The target was archease from Planctomycetota: MYEMFEHTADLGIHVRAATLESLLVDAARGLTAVIATDPGRIEPTVEEHFAVAGADPAWLLLDWVAEVHAAFEVRRMLFRDFEVAVSESGLEATARGERYDPARHSLAHEVKAVTQHDLAVQPTADGWEARFIVDI

The starting binder was: RRRRRRRDEELERIKYFVRNLAERYLRRGASPEDREVAEAVLRILDRDFEDADDFFDYLEDYLRRRFGDVPSELAEILLEYADYYRRR

Here is the predicted structure of the unmutated complex.
Amino acid sequence: MYEMFEHTADLGIHVRAATLESLLVDAARGLTAVIATDPGRIEPTVEEHFAVAGADPAWLLLDWVAEVHAAFEVRRMLFRDFEVAVSESGLEATARGERYDPARHSLAHEVKAVTQHDLAVQPTADGWEARFIVDI
Amino acid sequence: RRRRRRRDEELERIKYFVRNLAERYLRRGASPEDREVAEAVLRILDRDFEDADDFFDYLEDYLRRRFGDVPSELAEILLEYADYYRRR
């Protein structure tokens, strides 16, 4: 016996920035905006640090936004402010935000995963652009 | 919306997240410890569970018994996730 069923919907995030570091910051902001209706209501009172190894900008972006997503999924952290530094060995990031508070934050989408489907990161004449897909 | 369908959807969402997390550790050249945990987790995900509570109970017990002495970032994340789910 077999049965067909609907799979989860996808949402694409397109990012453009002058530098790879700015691109990575805006990718995290984009993911956060998928999760939370109003990112401006997130208070930057708790600081967390992240490190992602690797040289490939596309894998760095994917792993970076997946860290931000996991912080919410696993421990309910929402971030507003991000600083990212890229080197030959990967990236280091500082994120500032707070634990989700249903009295103060409204959630938009439930993100099930950040996927490698249609993942793209490339330089442009004016900087960088990227696209990544989240399953909601 | 039926309660059984909603519990099945919640379990599948959680397993999907955990599968993607484990697969990411395998791809990114994680430590030997994280790789071993990721491979074990992927095998666990192939099992059937009644609901998310059943899944997290099994996962937590397995990780503590098999990998309790092993320094693994992935195991710590998954134990934290199980703990969050219990407190929800």

All structures and outcomes described here were predicted by computation, not measured.

## Variant 1

The starting binder served as the first template and received tyrosine in place of Phe17, histidine in place of Arg28 and leucine in place of Tyr81. Phe17, in helix 1, had rested against the target's His69, Ala70, Glu73 and Val74. Arg28, in a loop, had paired with target Glu67, while Tyr81, in helix 4, had covered target Glu73 and Val74 and hydrogen-bonded to the former.

The result was a far poorer predicted binder and was set aside. It could not be placed reliably on the target, perhaps because two aromatic residues sharing one patch had changed together.

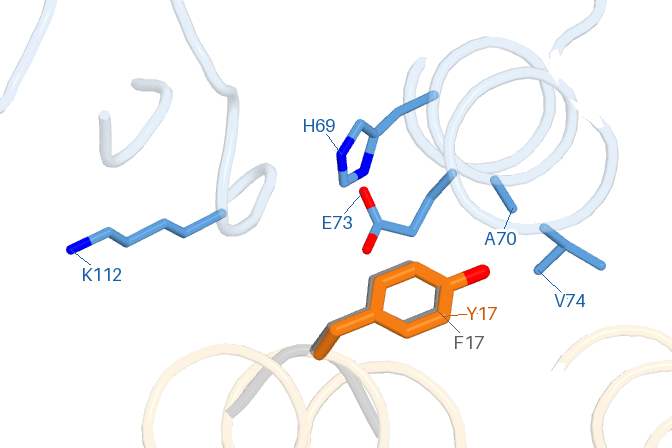
Tyrosine (orange) in place of Phe17 (gray), overlaid on the template's pose beside target His69, Ala70, Glu73 and Val74 (blue). Throughout, dashed lines are the polar contacts of just the one model drawn; only those that persist from model to model count as bonds in the text.

## Variant 2

Tryptophan in place of Tyr81 came with glutamate in place of Pro32 (helix 2) and glycine in place of Asp69 (a loop). Only Tyr81 had steadily touched the target, at Glu73 and Val74.

This too was a much poorer predicted binder. Trp81 lay against target Ala70 and Val74 without bonding to Glu73, and the binder shifted, breaking the hydrogen bond from its Tyr16 to target Asp135. The larger ring may have fitted the tyrosine's site poorly.

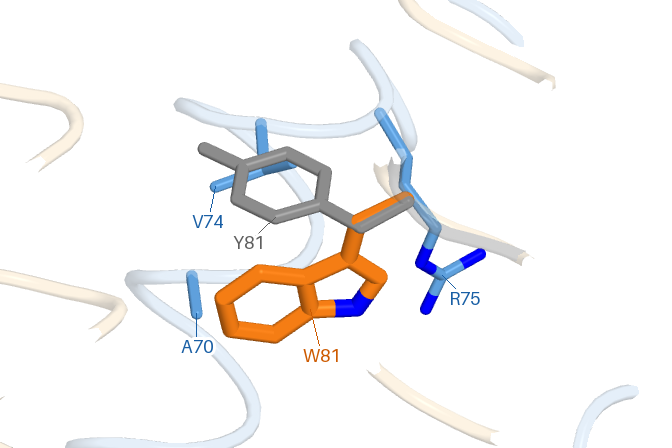
Tryptophan in place of Tyr81 near target Ala70, Val74 and Arg75, with the template overlaid on the new pose.

## Variant 3

The mutations were threonine in place of Val18 (helix 1), arginine in place of Glu39 (helix 2) and asparagine in place of Tyr84 (helix 4). Tyr84 alone had made steady contact, leaning on target Val74 and Arg76 and hydrogen-bonding to the latter.

A better predicted binder emerged and became the template. Asn84 hydrogen-bonded to the backbone of target Val74. A compact amide may suit this helix end, where backbone groups tend to be exposed, although the other mutations may share the credit.

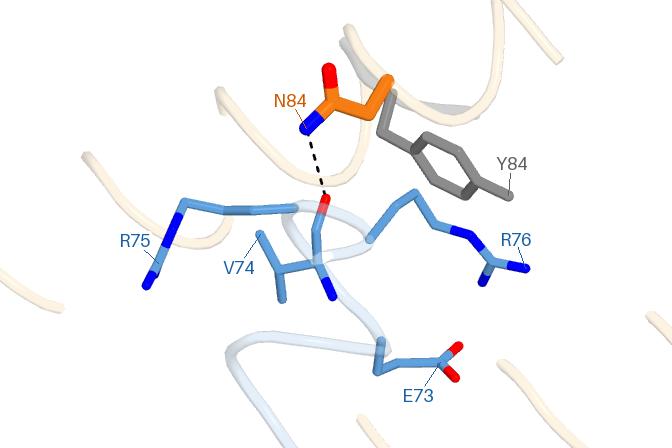
Asparagine in place of Tyr84, with target Glu73, Val74, Arg75 and Arg76.

## Variant 4

This variant had arginine in place of Glu12, methionine in place of Phe17, glutamine in place of Arg28 and valine in place of Tyr81. Glu12, in helix 1, had lacked a steady partner, whereas the others had engaged the target helix between Glu67 and Val74.

It proved a far poorer predicted binder, with no dependable binding geometry. Flexible methionine and short valine probably could not reproduce the broad packing of the rings.

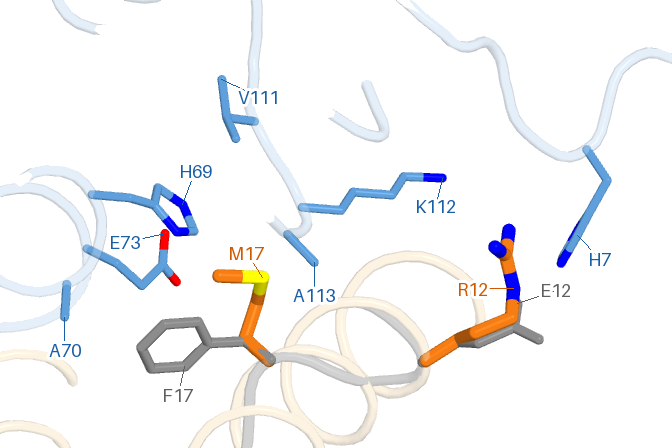
Methionine in place of Phe17 and arginine in place of Glu12, overlaid on the template's pose near target His7, His69, Glu73 and Lys112.

## Variant 5

Helix 1 took tyrosine in place of Arg13 and leucine in place of Arg24, and helix 4 took threonine in place of Glu80 and phenylalanine in place of Tyr81. Arg13 had formed salt bridges with target Glu73 and Glu110, and Arg24 with target Glu67. Glu80 had lain against target Val74 and Arg75, and Tyr81 had bonded to target Glu73.

The combination made a much poorer predicted binder. Tyr13 hydrogen-bonded to target Glu73 and the Val111 backbone, but Leu24 only grazed the surface and Thr80 kept only target Val74. Phe81 preserved the ring's packing without its hydrogen bond. The new contacts apparently did not repay the lost charge pairing.

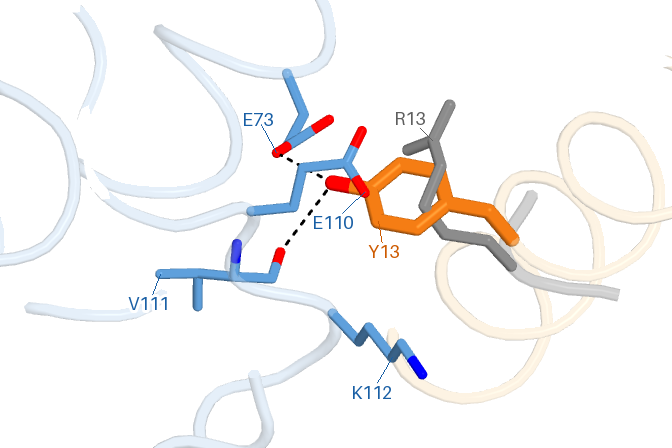
Tyrosine in place of Arg13, with target Glu73, Glu110, Val111 and Lys112.

## Variant 6

Here the binder carried aspartate in place of Tyr16, lysine in place of Arg27, tyrosine in place of Arg28 and aspartate in place of Asn84. In helix 1, Tyr16 had touched target Lys112, Ala113 and Asp135, and Arg27 had rested on target Trp59 while pairing with Asp63. Arg28 and Asn84 had engaged target Glu67 and Val74, respectively.

As a predicted binder it was far poorer, and its placement was uncertain. Added negative charge may have been unwelcome on this largely acidic surface.

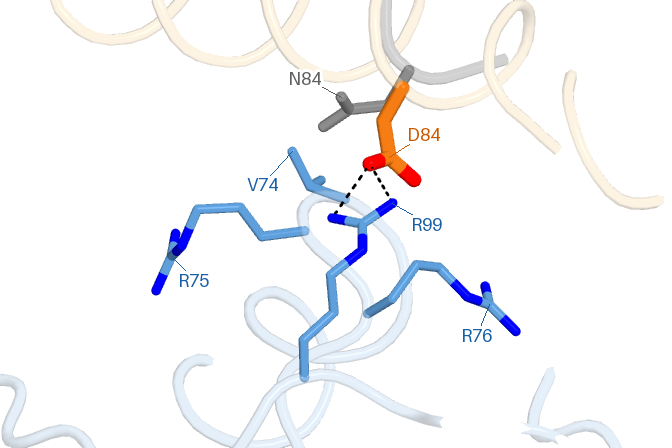
Aspartate in place of Asn84, with target Val74, Arg75, Arg76 and Arg99.

## Variant 7

Glutamine in place of Tyr16 and tryptophan in place of Phe17 were combined with tyrosine in place of Ile77 and glutamine in place of Glu80. Tyr16 had met the target strand at Lys112 and Ala113, while Phe17 and the helix 4 residues Ile77 and Glu80 had surrounded target Val74.

The variant was a much poorer predicted binder. No reliable complex emerged, possibly because larger rings at positions 17 and 77 crowded the same patch.

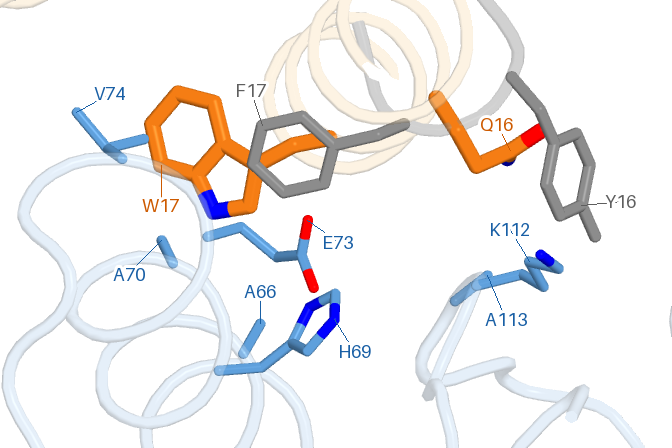
Tryptophan in place of Phe17 and glutamine in place of Tyr16, with target His69, Val74, Lys112 and Ala113.

## Variant 8

The template received lysine in place of Glu12, glutamine in place of Arg13, tyrosine in place of Phe17 and methionine in place of Glu80. Glu12 had been free, Arg13 had bridged target Glu73 and Glu110, and Phe17 and Glu80 had shared target Val74.

These mutations gave a far poorer predicted binder. In a shifted complex, Gln13 hydrogen-bonded to the target's Val114 backbone, Tyr17 to its His69 and Ala66 backbone, and Met80 touched its Arg75. Binder Tyr16 left the target strand. Losing Arg13's salt bridges while accommodating a new hydroxyl may have displaced helix 1.

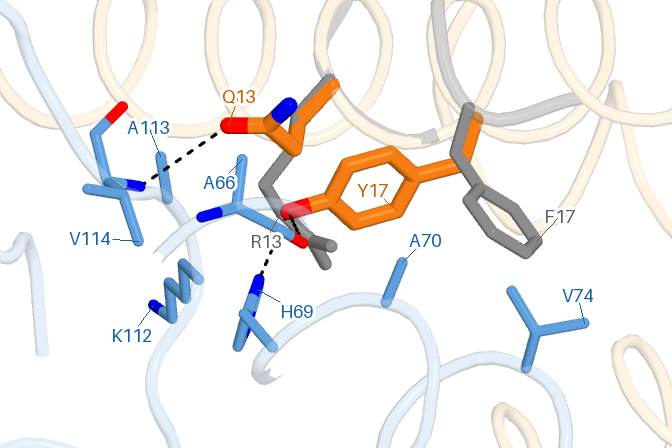
Tyrosine in place of Phe17 and glutamine in place of Arg13 near target Ala66, His69 and Val114, with the template overlaid on the new pose.

## Variant 9

Serine in place of Tyr16 and lysine in place of Arg28 accompanied glutamate in place of Arg43 (helix 2) and aspartate in place of Glu50 (a loop). Tyr16 had contacted target Lys112, Ala113 and Asp135, and Arg28 had paired with target Glu67. The others had made no steady contact.

This was a better predicted binder, and all four mutations passed into the template. Ser16 retained only target Lys112, and Lys28 scarcely reached Glu67. However, the binder's Phe17 backbone now hydrogen-bonded to that of target Lys112, and its Asn20 to the backbone of target Val114. The small serine may have let helix 1 approach the strand, though its effect was not isolated.

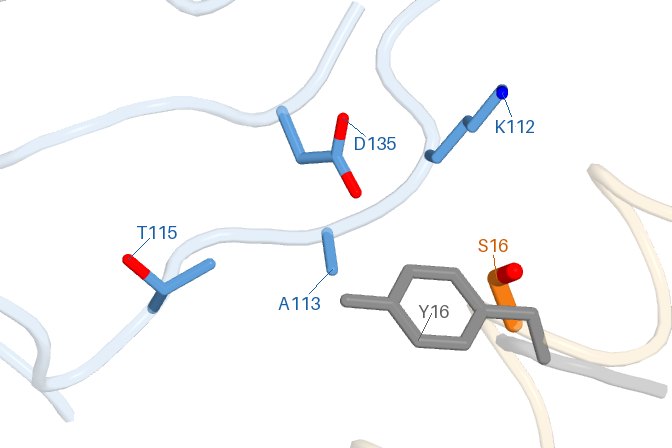
Serine in place of Tyr16, with target Lys112, Ala113, Thr115 and Asp135.

## Variant 10

The mutations were tryptophan in place of Arg24, lysine in place of Tyr81, histidine in place of Asn84 and aspartate in place of Arg88. In this template Arg24 had paired with target Asp63 and Glu67, and Tyr81 and Asn84 had bonded to target Glu73 and Val74, respectively. The terminal Arg88 had been free.

A far poorer predicted binder resulted, without a trustworthy orientation. Removing salt bridges from one helix and aromatic packing from the other probably weakened both attachments.

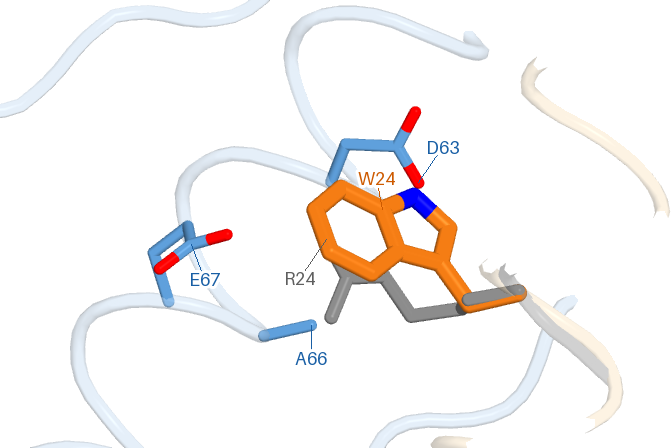
Tryptophan in place of Arg24, overlaid on the template's pose beside target Asp63, Ala66 and Glu67.

## Variant 11

Tryptophan in place of Arg24 recurred, now with aspartate in place of Ile14, serine in place of Phe17 and methionine in place of Asn84. Ile14, in helix 1, had merely brushed target Glu73, while the others had lined the target helix from Asp63 to Val74.

Again the predicted binder was much poorer, and its contacts could not be assigned. Loss of the Phe17 ring and the Arg24 charge was a plausible cause, as was a new carboxylate near target Glu73.

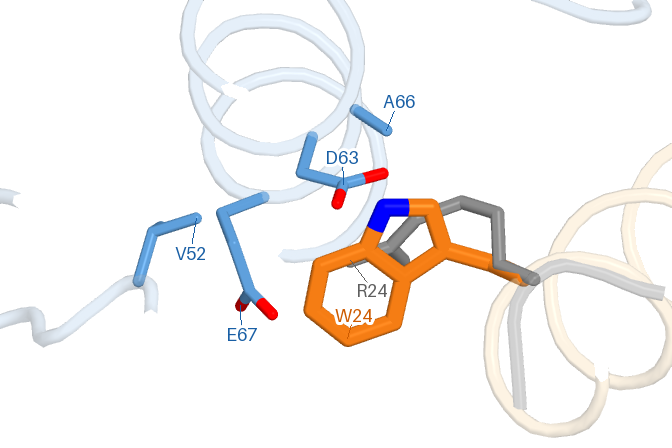
Tryptophan in place of Arg24, overlaid on the template's pose near target Val52, Asp63, Ala66 and Glu67.

## Variant 12

The binder's C-terminal region took valine in place of Ile77, tyrosine in place of Glu80, glutamine in place of Tyr81 and glutamate in place of Arg88. All but Arg88 had touched target Val74, Ile77 only lightly.

The outcome was a far poorer predicted binder with no well-defined position. An aromatic ring at position 80 seemingly could not make up for the one removed at 81.

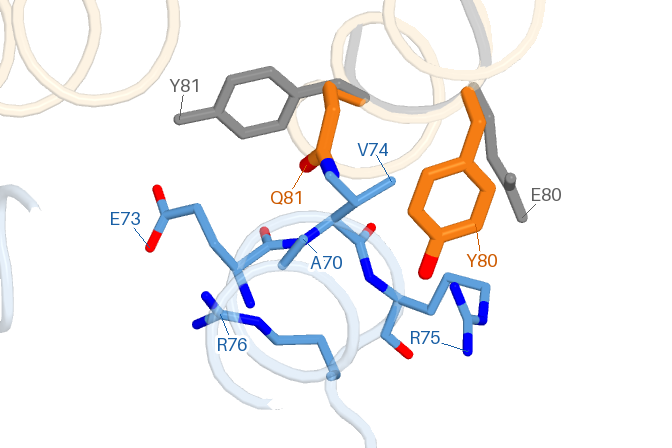
Tyrosine in place of Glu80 and glutamine in place of Tyr81, overlaid on the template's pose beside target Glu73, Val74 and Arg75.

## Variant 13

Serine in place of the terminal Arg1 joined methionine in place of Lys15 and glutamine in place of Leu21, both in helix 1. None of the old residues had steadily touched the target.

The variant was a comparable predicted binder, and the template was kept. Gln21 brushed target Ala66 and Ala70, and binder Glu12 gained a salt bridge with target Lys112. These additions appeared to bring little net benefit.

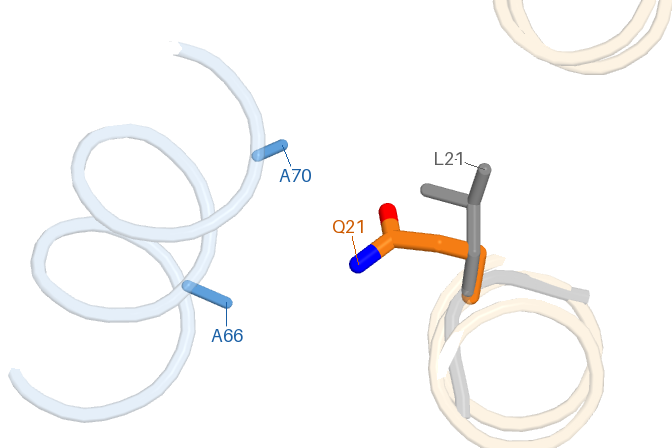
Glutamine in place of Leu21, with target Ala66 and Ala70.

## Variant 14

This variant carried valine in place of Asn20, tyrosine in place of Arg24, lysine in place of Arg27 and glutamine in place of the free Arg88. Asn20 had engaged target Ala113 and Val114, while Arg24 and Arg27 had spanned target Trp59, Asp63, Ala66 and Glu67.

It was a much poorer predicted binder and could not be positioned with confidence. Valine lacks asparagine's hydrogen-bonding amide and tyrosine lacks arginine's charge, so helix 1 probably lost polar anchors.

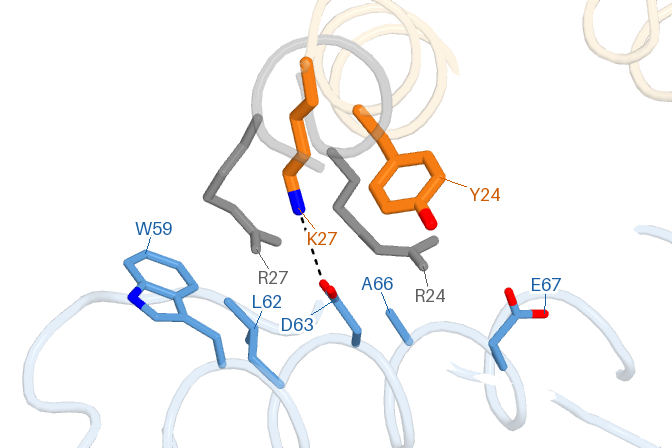
Tyrosine in place of Arg24 and lysine in place of Arg27, with target Trp59, Asp63 and Glu67.

## Variant 15

Glycine in place of Arg27 came with valine in place of Ile77, glutamine in place of Glu80 and alanine in place of Tyr81. Arg27 had held target Trp59 and Asp63, and the rest had bordered target Val74.

Together they produced a far poorer predicted binder of uncertain placement. Truncating Arg27 and Tyr81 likely removed support at both ends of the target helix, and glycine may also have loosened binder helix 1.

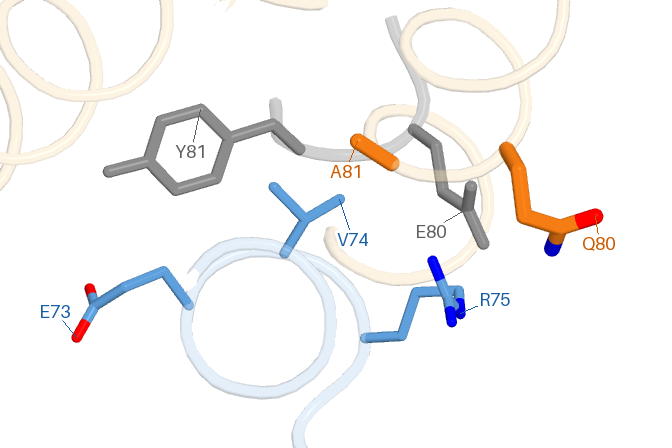
Alanine in place of Tyr81 and glutamine in place of Glu80, with target Glu73, Val74 and Arg75.

## Variant 16

The template received alanine in place of Phe17 and glutamate in place of both Ile77 and Arg88. Phe17 had contacted the target helix around Ala70 and the Lys112 backbone, Ile77 had grazed target Val74, and Arg88 had been free.

The predicted binder was far poorer. Glu77 and Glu88 formed salt bridges with target Arg75 and Arg76, respectively, but Ala17 hardly reached the surface. Binder Asn20 lost the target strand, and Arg24 its bridge to target Asp63. Peripheral charge pairs apparently could not replace central packing.

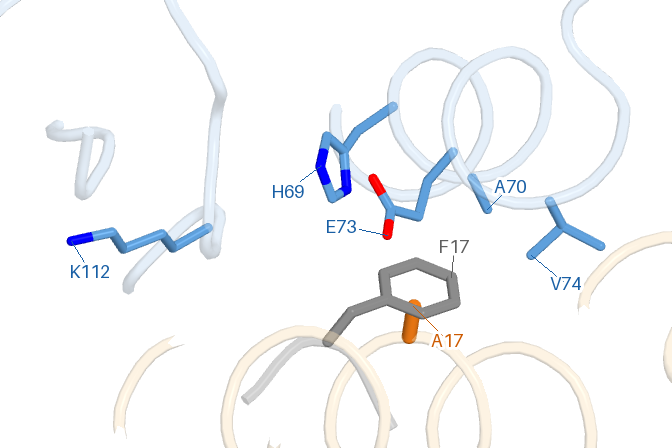
Alanine in place of Phe17, with target His69, Ala70, Glu73, Val74 and Lys112.

## The resulting design

Variant 9, which included the mutations of variant 3, was the best design, a better predicted binder than the start with a confidently modelled interface. Its sequence was: RRRRRRRDEELERIKSFTRNLAERYLRKGASPEDREVARAVLEILDRDFDDADDFFDYLEDYLRRRFGDVPSELAEILLEYADNYRRR

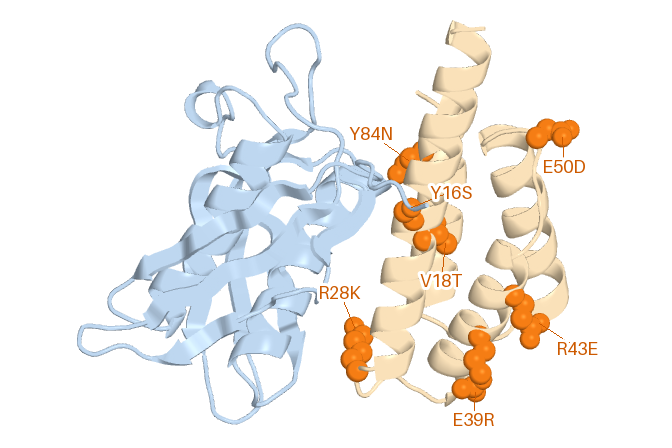
The final complex, with the target pale blue, the binder pale orange and side chains differing from the start as orange spheres.

The predictions favored an aromatic center on the binder: Phe17 against target His69, Ala70, Glu73 and Val74, and Tyr81 beside it with a hydroxyl for Glu73. Around it they favored Arg13, Arg24 and Arg27 facing the target's carboxylates, and Glu80 alongside target Val74 and Arg75. Compact polar residues completed the interface, with Asn20 and Asn84 bonding to the target backbone and Ser16 next to its strand.

Because mutations always came in groups, each preference remained an inference. Still, every variant that replaced Phe17, Tyr81 or one of those three arginines was a far poorer predicted binder. The predictions thus argued against resizing the central rings, removing positive charge opposite the acidic residues, or trading central packing for salt bridges at the rim.